The target was Immunity protein 10 from Flavobacteriales, or possibly one domain of it.

Target sequence: MDFIAKEISISDEGFGITISICQKEDKYNPNIDLSFEEIVNSMGKYILLQKTYAEDEFETDYYYFESHDKDNCGELDDYEIVLSHSEFIIKAPNFKYKIGIDSDSILFDELKQALQYFTKDKGKLIVL

Starting nanobody (VHH), numbered sequentially along the chain: QVQLQESGGGLVQAGGSLRLSCAASGSNLALSEFGWYRQAPGKQRELLASIFFRGFTKYADSVKDRFTISRDNAKNTVYLQINSLKPEDTAVYYCNSLDMSGDSGDEEYWGQGTQVTVSS

Computed backbone of the complex, before any changes:
């Protein structure tokens, strides 16, 4: 278990879909006086998945992965995701993350749907 | 070193919308914070919105219900969607990045700006 997620967010911003799984809540504290470094240090462990839609026939969809580990950022090519109500697992050739989650049925369905879309044409999704 | 290029500004009628783009190039962009600022003539530059490398966003109270910041990591492009524009939104809009990849001291980069003019 790499970490336990306290916050999961899913957004579609027209250009693509973004899924963020974070150890700590991203809720903005009204105390703006925190330095940028203090804010970054308070964020904890996370992963981010983003699928950017191709805009024309000369492009392909781009699959992006990012984590708190700087070495594990960039384009996803070969990956598998395992989802259950209690765990999210992503495995790629160079890294693996096992993340505890506590999803109710509504959040689970939203996450499953987003991941089905994220893995439609690349990678693999296994729902347990 | 990071270079930033803003685009998408122009003349728009009140109530209209624009999407500003900030194309970023350089190294270590994955750990950068990006921000949108604006500066009207005779006023101080004001922070409007920020987006962090994990997608965390912050907004100034004056714009939080009308402006949306987002980041396309594939293209290293940060967007500012600005809706329900008012004449008071007339300003030069600047993209800024803060490079967090170094061991000491953050490096801050600015674009050249894009003019937004809102007519009544």

All structures and binding effects described here were computed rather than measured, and they may be mistaken.

The first mutant of the nanobody was Ala30Ser/Gly55Ser/Lys58Arg/Leu98Phe. In CDR1, Ala30 had grazed the target's Tyr64 and Glu66. In CDR2, Gly55 had brushed its Leu48 and Lys58 had rested on its Tyr28, while Leu98 in CDR3 had no stable partner. The mutant ranked lower than the starting sequence, which remained the working design. No reliable binding geometry emerged, so the loss could not be traced to any one replacement.

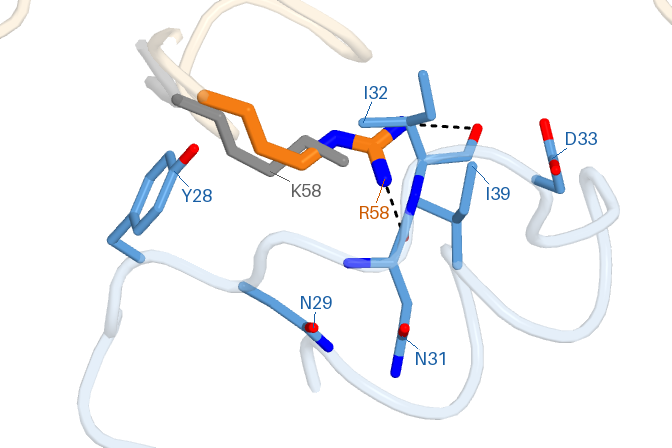
Lys58Arg near target Tyr28, Asn31 and Ile32, with the old side chain gray, the new one orange and target residues blue. Here and below, any dashes link polar atoms that lie close in one sampled model; the description keeps to bonds found in a majority of the models.

Phe53Glu put a carboxylate in CDR2, where the ring had lain against the target's Val40 and Tyr46. Predicted affinity was essentially unchanged, and the replacement was not kept. Glu53 formed a salt bridge with target Lys70, while the binder's Asp72 lost its packing against target Thr52. The ion pair may have offset the lost nonpolar contact, or the ring may have contributed little.

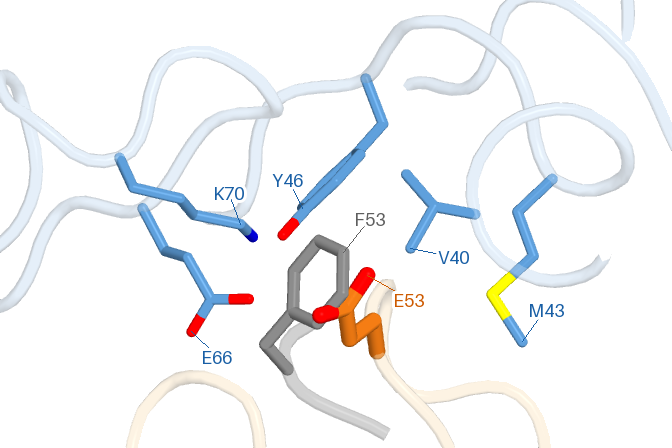
Phe53Glu with target Val40, Tyr46 and Lys70.

Arg54Ala shortened the neighboring side chain, which had hydrogen-bonded to the backbone of target Met43 and Gly44 and lain along Met43 and Tyr46. This replacement was expected to enhance affinity and entered the working design. Ala54 still touched Tyr46, and its backbone now formed a hydrogen bond with target Ser20. The binder's Phe56 also traded contact with target Tyr28 for Cys22. A small residue probably let the loop settle against the target's strand, and it spared the cost of immobilizing a long, flexible arginine.

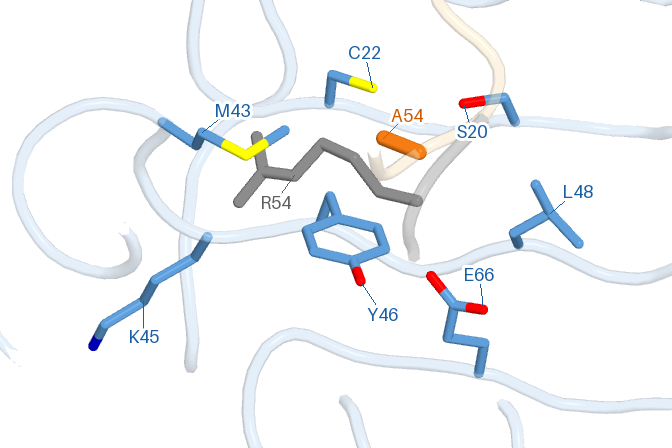
Arg54Ala with target Ser20, Met43 and Tyr46.

Ala54Phe placed an aromatic ring at the same position, where alanine had touched target Tyr46 and made the backbone bond to Ser20. Predicted affinity decreased sharply, and alanine stayed. The mutant could not be placed on the target with confidence. A plausible explanation was limited room: arginine could bend away from a narrow site, whereas a rigid ring branching close to the backbone could not.

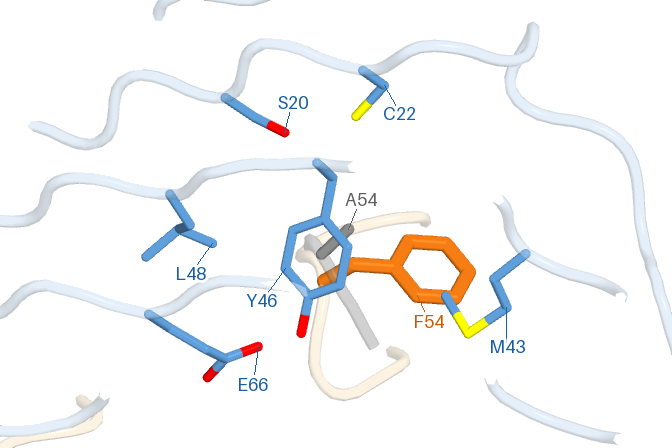
Ala54Phe, laid onto the earlier design's pose, with target Ser20, Tyr46 and Leu48.

Leu31His altered a CDR1 residue that had been in contact with the target's Phe36 and Lys70. The mutant was expected to be a much stronger binder and became the working design. His31 gave up Phe36 but stayed against Lys70, and it formed hydrogen bonds with target Tyr46 and the backbone of Ser67. Imidazole is close to leucine in size but can both donate and accept hydrogen bonds, so it probably satisfied polar groups that leucine could only cover.

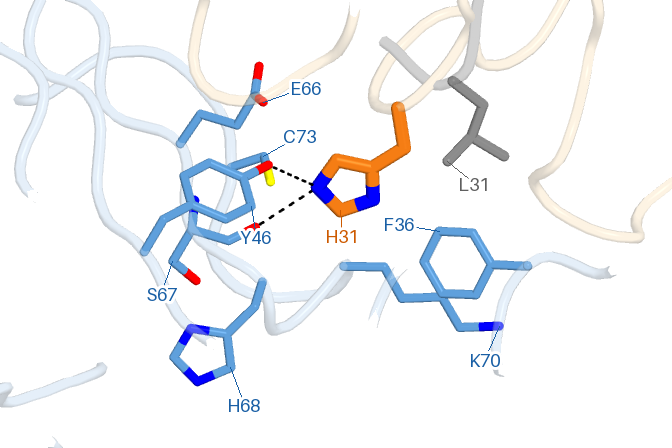
Leu31His with target Tyr46, Ser67 and Lys70.

Glu107Leu removed a charge from a CDR3 position with no persistent target contact. The ranking hardly moved, and glutamate was retained. Leu107 found no partner either, and a hydrophobic side chain presumably had little to offer without a surface to bury itself against.

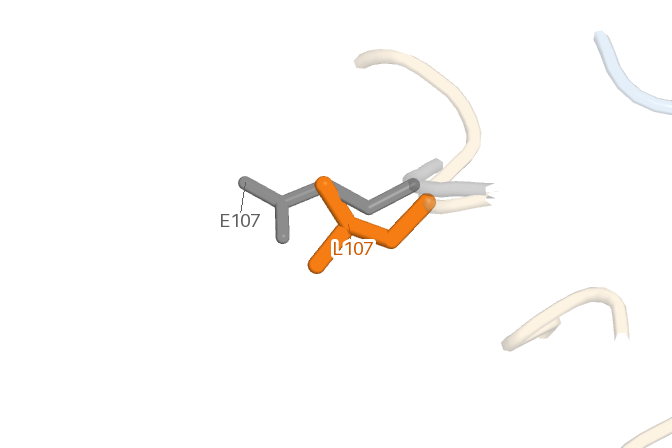
Glu107Leu, with no target residue close enough to be drawn.

Phe56Arg/Lys58Arg brought arginines into CDR2. Phe56 had lain against target Cys22, Asp26 and Met43, whereas Lys58 now only skimmed Tyr28. Predicted affinity increased, and both replacements were carried forward. Arg56 preserved the ring's contacts while adding a salt bridge to target Glu7 and a hydrogen bond to the backbone of Lys24. Arg58 paired with target Asp26 and lay against Tyr28. Guanidinium groups appeared well suited to this acidic patch, since they can pair with carboxylates and also present a flat face for packing. The individual contributions were not separated.

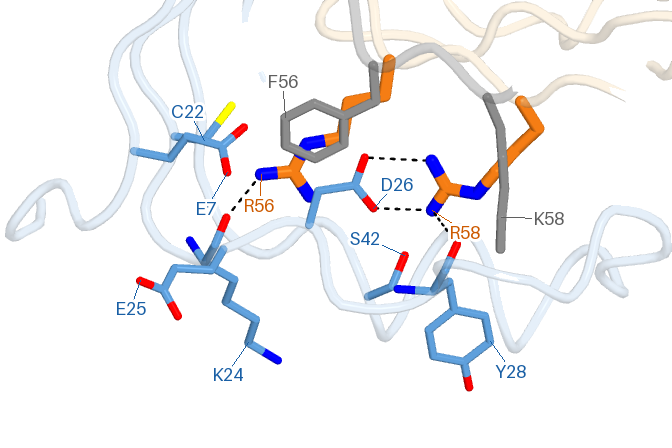
Phe56Arg/Lys58Arg with target Glu7, Lys24, Asp26 and Tyr28.

Tyr59Asp changed a CDR2 residue that had made only glancing contact with target Ile32. The mutant ranked about level with the working design and was set aside. Asp59 had no lasting contact with the target, suggesting that the tyrosine ring had added little at this edge of the interface.

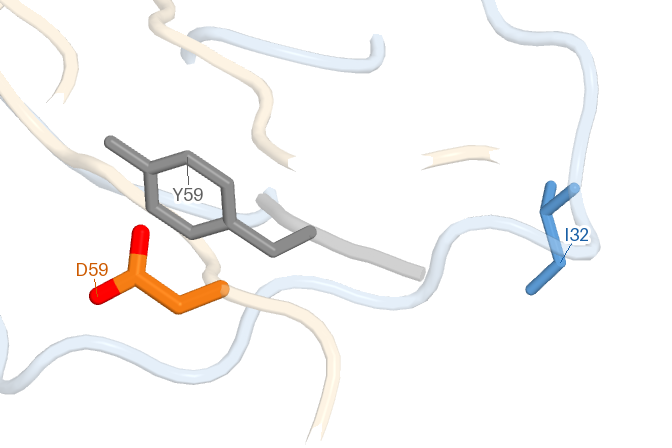
Tyr59Asp with target Ile32.

In Phe53Leu/Ala54Leu/Asp99Ile/Met100Phe, both CDR2 and CDR3 changed. Phe53 had touched target Val40, Met43 and Tyr46, and Ala54 had touched Tyr46 and bonded to Ser20. Met100 had met target Phe36, while Asp99 had no regular partner. The combination was expected to reduce affinity greatly and was dropped. Leu53 retained only Tyr46, Phe100 stayed on Phe36, and Ile99 remained unengaged. Leu54 reached target Cys22, Met43, Tyr46 and Leu48 but lost the Ser20 bond. The binder's Arg58 and Asp72 also lost packing against target Tyr28 and Thr52, respectively. Given the result with Ala54Phe, crowding at position 54 was the likeliest cause, although this mutant did not isolate it.

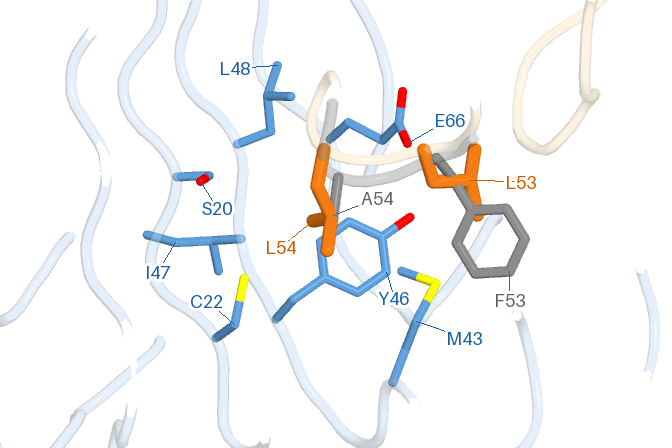
Phe53Leu/Ala54Leu with target Cys22, Met43, Tyr46 and Leu48.

Ala30Ser was next made alone, at a point when the alanine rested against target Cys73. No appreciable change in affinity was predicted, and Ala30 stayed. Serine kept the same contact without gaining a hydrogen bond, so its hydroxyl seemed to be tolerated but unused.

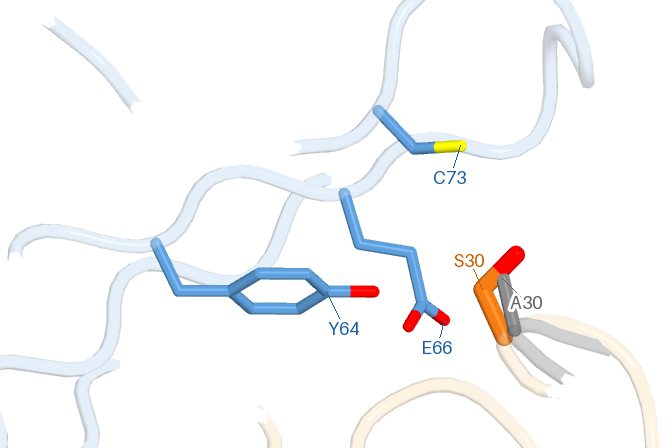
Ala30Ser with target Tyr64, Glu66 and Cys73.

Gly105Met added a side chain to CDR3 where glycine had made no consistent contact. This mutant ranked much the same as the working design and was not adopted. Like Leu107, Met105 did not engage the target and apparently lay beyond its reach.

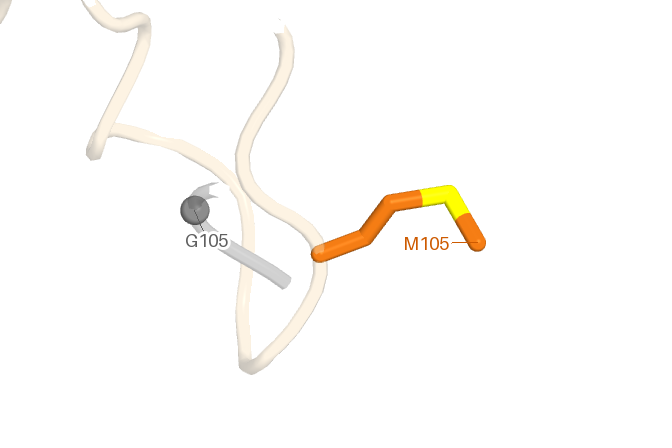
Gly105Met, with the old binder laid onto the new pose and no target residue close enough to be drawn.

Phe53Tyr added a hydroxyl to the ring lying against target Val40, Met43 and Tyr46. Predicted affinity held steady, and phenylalanine remained. Tyr53 had the same partners and made no hydrogen bond. Nearby, the binder's His31 gained contact with target His68, and its Phe52 picked up target Met43 as Arg56 released it. These shifts looked like a redistribution of contacts with no net benefit.

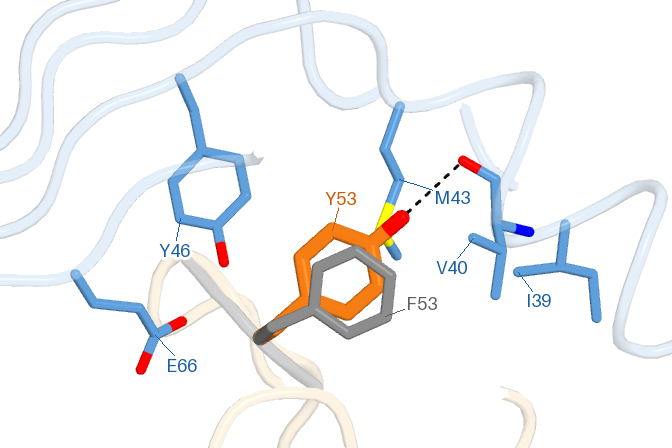
Phe53Tyr with target Val40, Met43 and Tyr46.

Glu33Leu/Phe52Tyr/Phe53Ala/Asp106Ile involved all three CDRs. Neither Glu33 nor Asp106 had a steady partner, Phe52 had touched target Ile39, and Phe53 had covered Val40, Met43 and Tyr46. The mutant ranked higher, and the whole set passed into the working design. Leu33 met target Phe36 and Ile39, Ile106 also reached Phe36, and Tyr52 spread across Phe36, Ile39, Val40 and Met43, while Ala53 kept only Tyr46. The binder's Ala30 and Arg58 gained contact with target Glu66 and Asn31, respectively, though Ala54 lost its bond to target Ser20 and Arg56 left Cys22.

The gain probably came from covering the nonpolar face of the target's helix, with aliphatic groups in place of carboxylates and perhaps more room for Tyr52 beside a smaller neighbor. No single replacement could be credited.

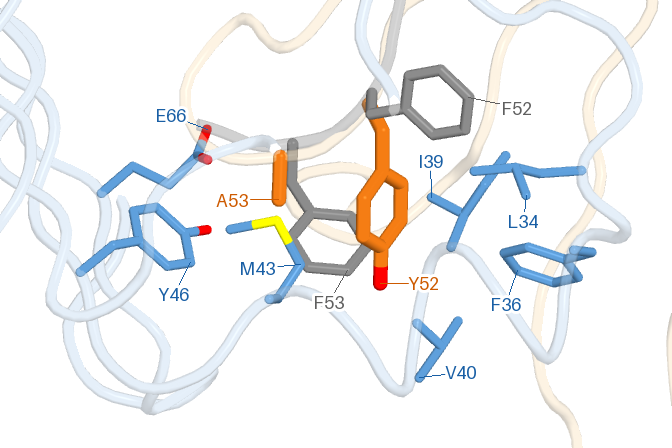
Phe52Tyr/Phe53Ala with target Phe36, Ile39, Val40, Met43 and Tyr46.

Tyr52Arg/Arg56Ser/Arg58Thr/Met100Tyr redistributed the charges in CDR2 and altered CDR3. Tyr52 had spanned the helix face, and Met100 had touched target Phe36. Arg56 and Arg58 had formed salt bridges with target Glu7 and Asp26, with Arg58 also lying along the loop from Tyr28 to Ile32. This mutant was expected to be a weaker binder and was not kept.

Arg52 turned toward the target's Asp26, Tyr28 and Ser42, making its own salt bridge with Asp26 but leaving Phe36, Ile39 and Val40. Ser56 hydrogen-bonded to Asp26, Thr58 touched only Tyr28 and Pro30, and Tyr100 moved to Val40. The binder's Leu33 lost the helix as well. New backbone bonds from binder Ala54 and Ser101 to target Ser20 and Lys70 apparently could not make up for the uncovered helix and the lost Glu7 pairing.

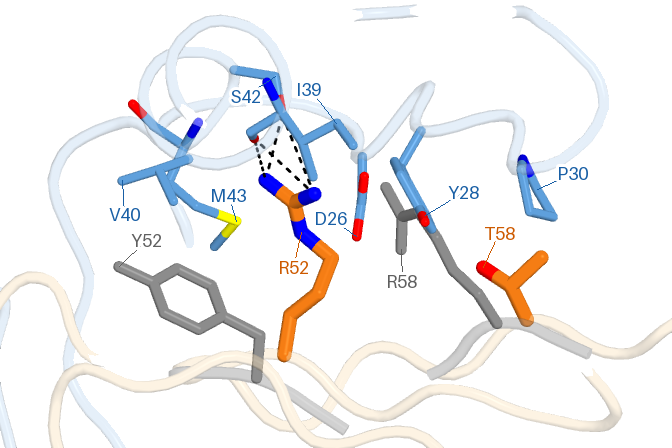
Tyr52Arg/Arg58Thr with target Asp26, Tyr28, Ile39 and Ser42.

Tyr59Lys revisited a residue whose backbone was by then hydrogen-bonded to that of target Pro30. The predicted effect on affinity was negligible, and tyrosine stayed. Lys59 only brushed Pro30 and Ile32, while the binder's Arg56 and Arg58 gained contact with target Cys22 and Ile39, respectively. With either charge tolerated, the side chain at position 59 seemed to matter little.

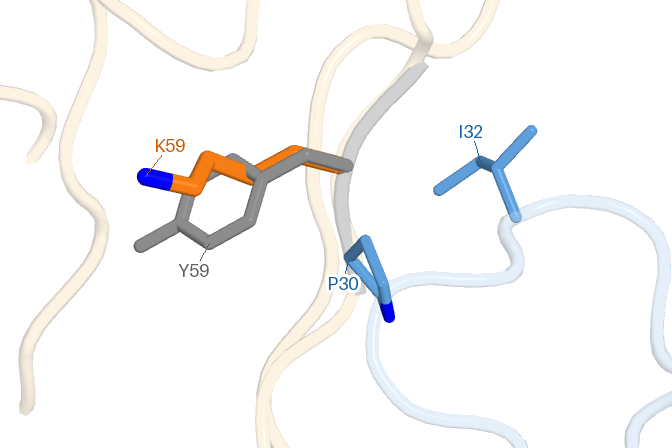
Tyr59Lys with target Pro30 and Ile32.

Ala30Thr/Ser50Thr/Ala53Lys/Met100Phe enlarged several side chains. Ala30 had touched target Glu66 and Cys73, and Ser50 had grazed Ile32. Ala53 had rested on target Tyr46, and Met100 on Phe36. The mutant ranked neither clearly higher nor lower, leaving the working design as it was. Both threonines kept the old contacts, Lys53 added target Met43, and Phe100 added Val40. However, the binder's Leu33 lost target Ile39 and its Tyr52 lost Phe36, so the extra bulk may simply have displaced existing packing.

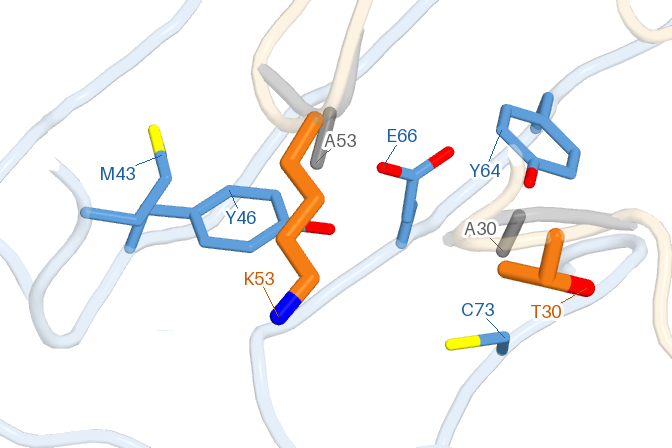
Ala30Thr/Ala53Lys with target Met43, Tyr46, Glu66 and Cys73.

Asn28Lys/Ala53Glu introduced opposite charges where Asn28, in CDR1, had touched target Lys70 and Ala53 had touched Tyr46. Predicted affinity stayed about the same, and neither replacement was retained. Lys28 only skimmed target Lys70 and Cys73, while Glu53 lay against Met43 and Tyr46 without a salt bridge. Binder Ala54 regained its bond to target Ser20, but His31 lost its bond to Tyr46 and Ala30 left Cys73. The contacts did not show why these changes balanced out.

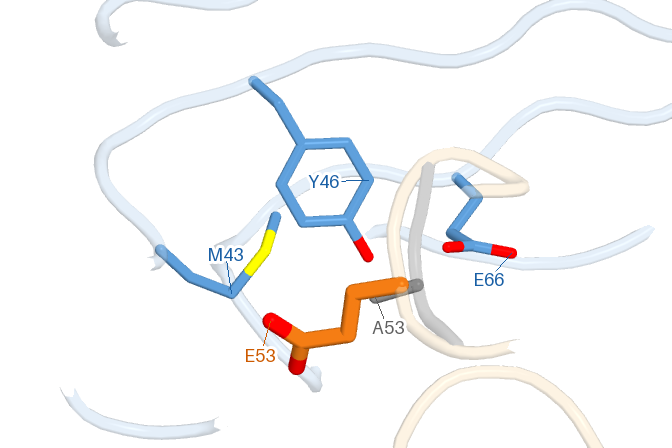
Ala53Glu with target Met43, Tyr46 and Glu66.

The best design overall was therefore the working design carrying Leu31His/Glu33Leu/Phe52Tyr/Phe53Ala/Arg54Ala/Phe56Arg/Lys58Arg/Asp106Ile. It ranked far higher than the starting nanobody, and its interface was modelled with confidence.

Final sequence: QVQLQESGGGLVQAGGSLRLSCAASGSNLAHSLFGWYRQAPGKQRELLASIYAAGRTRYADSVKDRFTISRDNAKNTVYLQINSLKPEDTAVYYCNSLDMSGDSGIEEYWGQGTQVTVSS

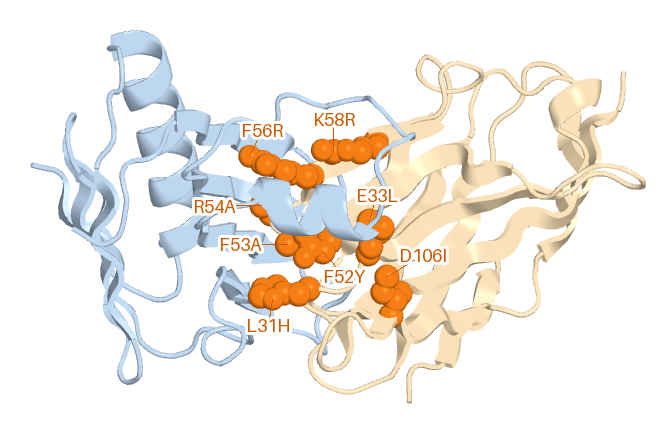
The whole final complex, with the target pale blue, the binder pale orange and the side chains that differ from the start as orange spheres.

The predictions favored a binder that matched each part of this target with its own chemistry. Histidine at binder position 31, the clearest single gain, supplied hydrogen bonds to target Tyr46 and the Ser67 backbone. Arginines at 56 and 58 suited the acidic patch formed by target Glu7 and Asp26. The helix face of target Phe36, Ile39, Val40 and Met43 called for nonpolar cover, provided by the binder's Tyr52 together with Leu33, Leu98, Met100 and Ile106. Position 54 was best kept small, and in the final model its alanine touched target Tyr46 and bonded through its backbone to Glu66. The binder's framework residues 71 to 75 and Tyr79 met target Phe15, Gln50, Thr52, Glu55, Tyr62 and Tyr64, but were never varied, so their preferences remained unknown.

Binder positions 30, 53 and 59 accepted several side chains, and hydrophobic residues at 105 and 107 brought no predicted benefit. The changes to avoid, by these predictions, were a ring at position 54, probably a branched side chain there too, and the combined loss of the aromatic residue at 52 and the arginines at 56 and 58.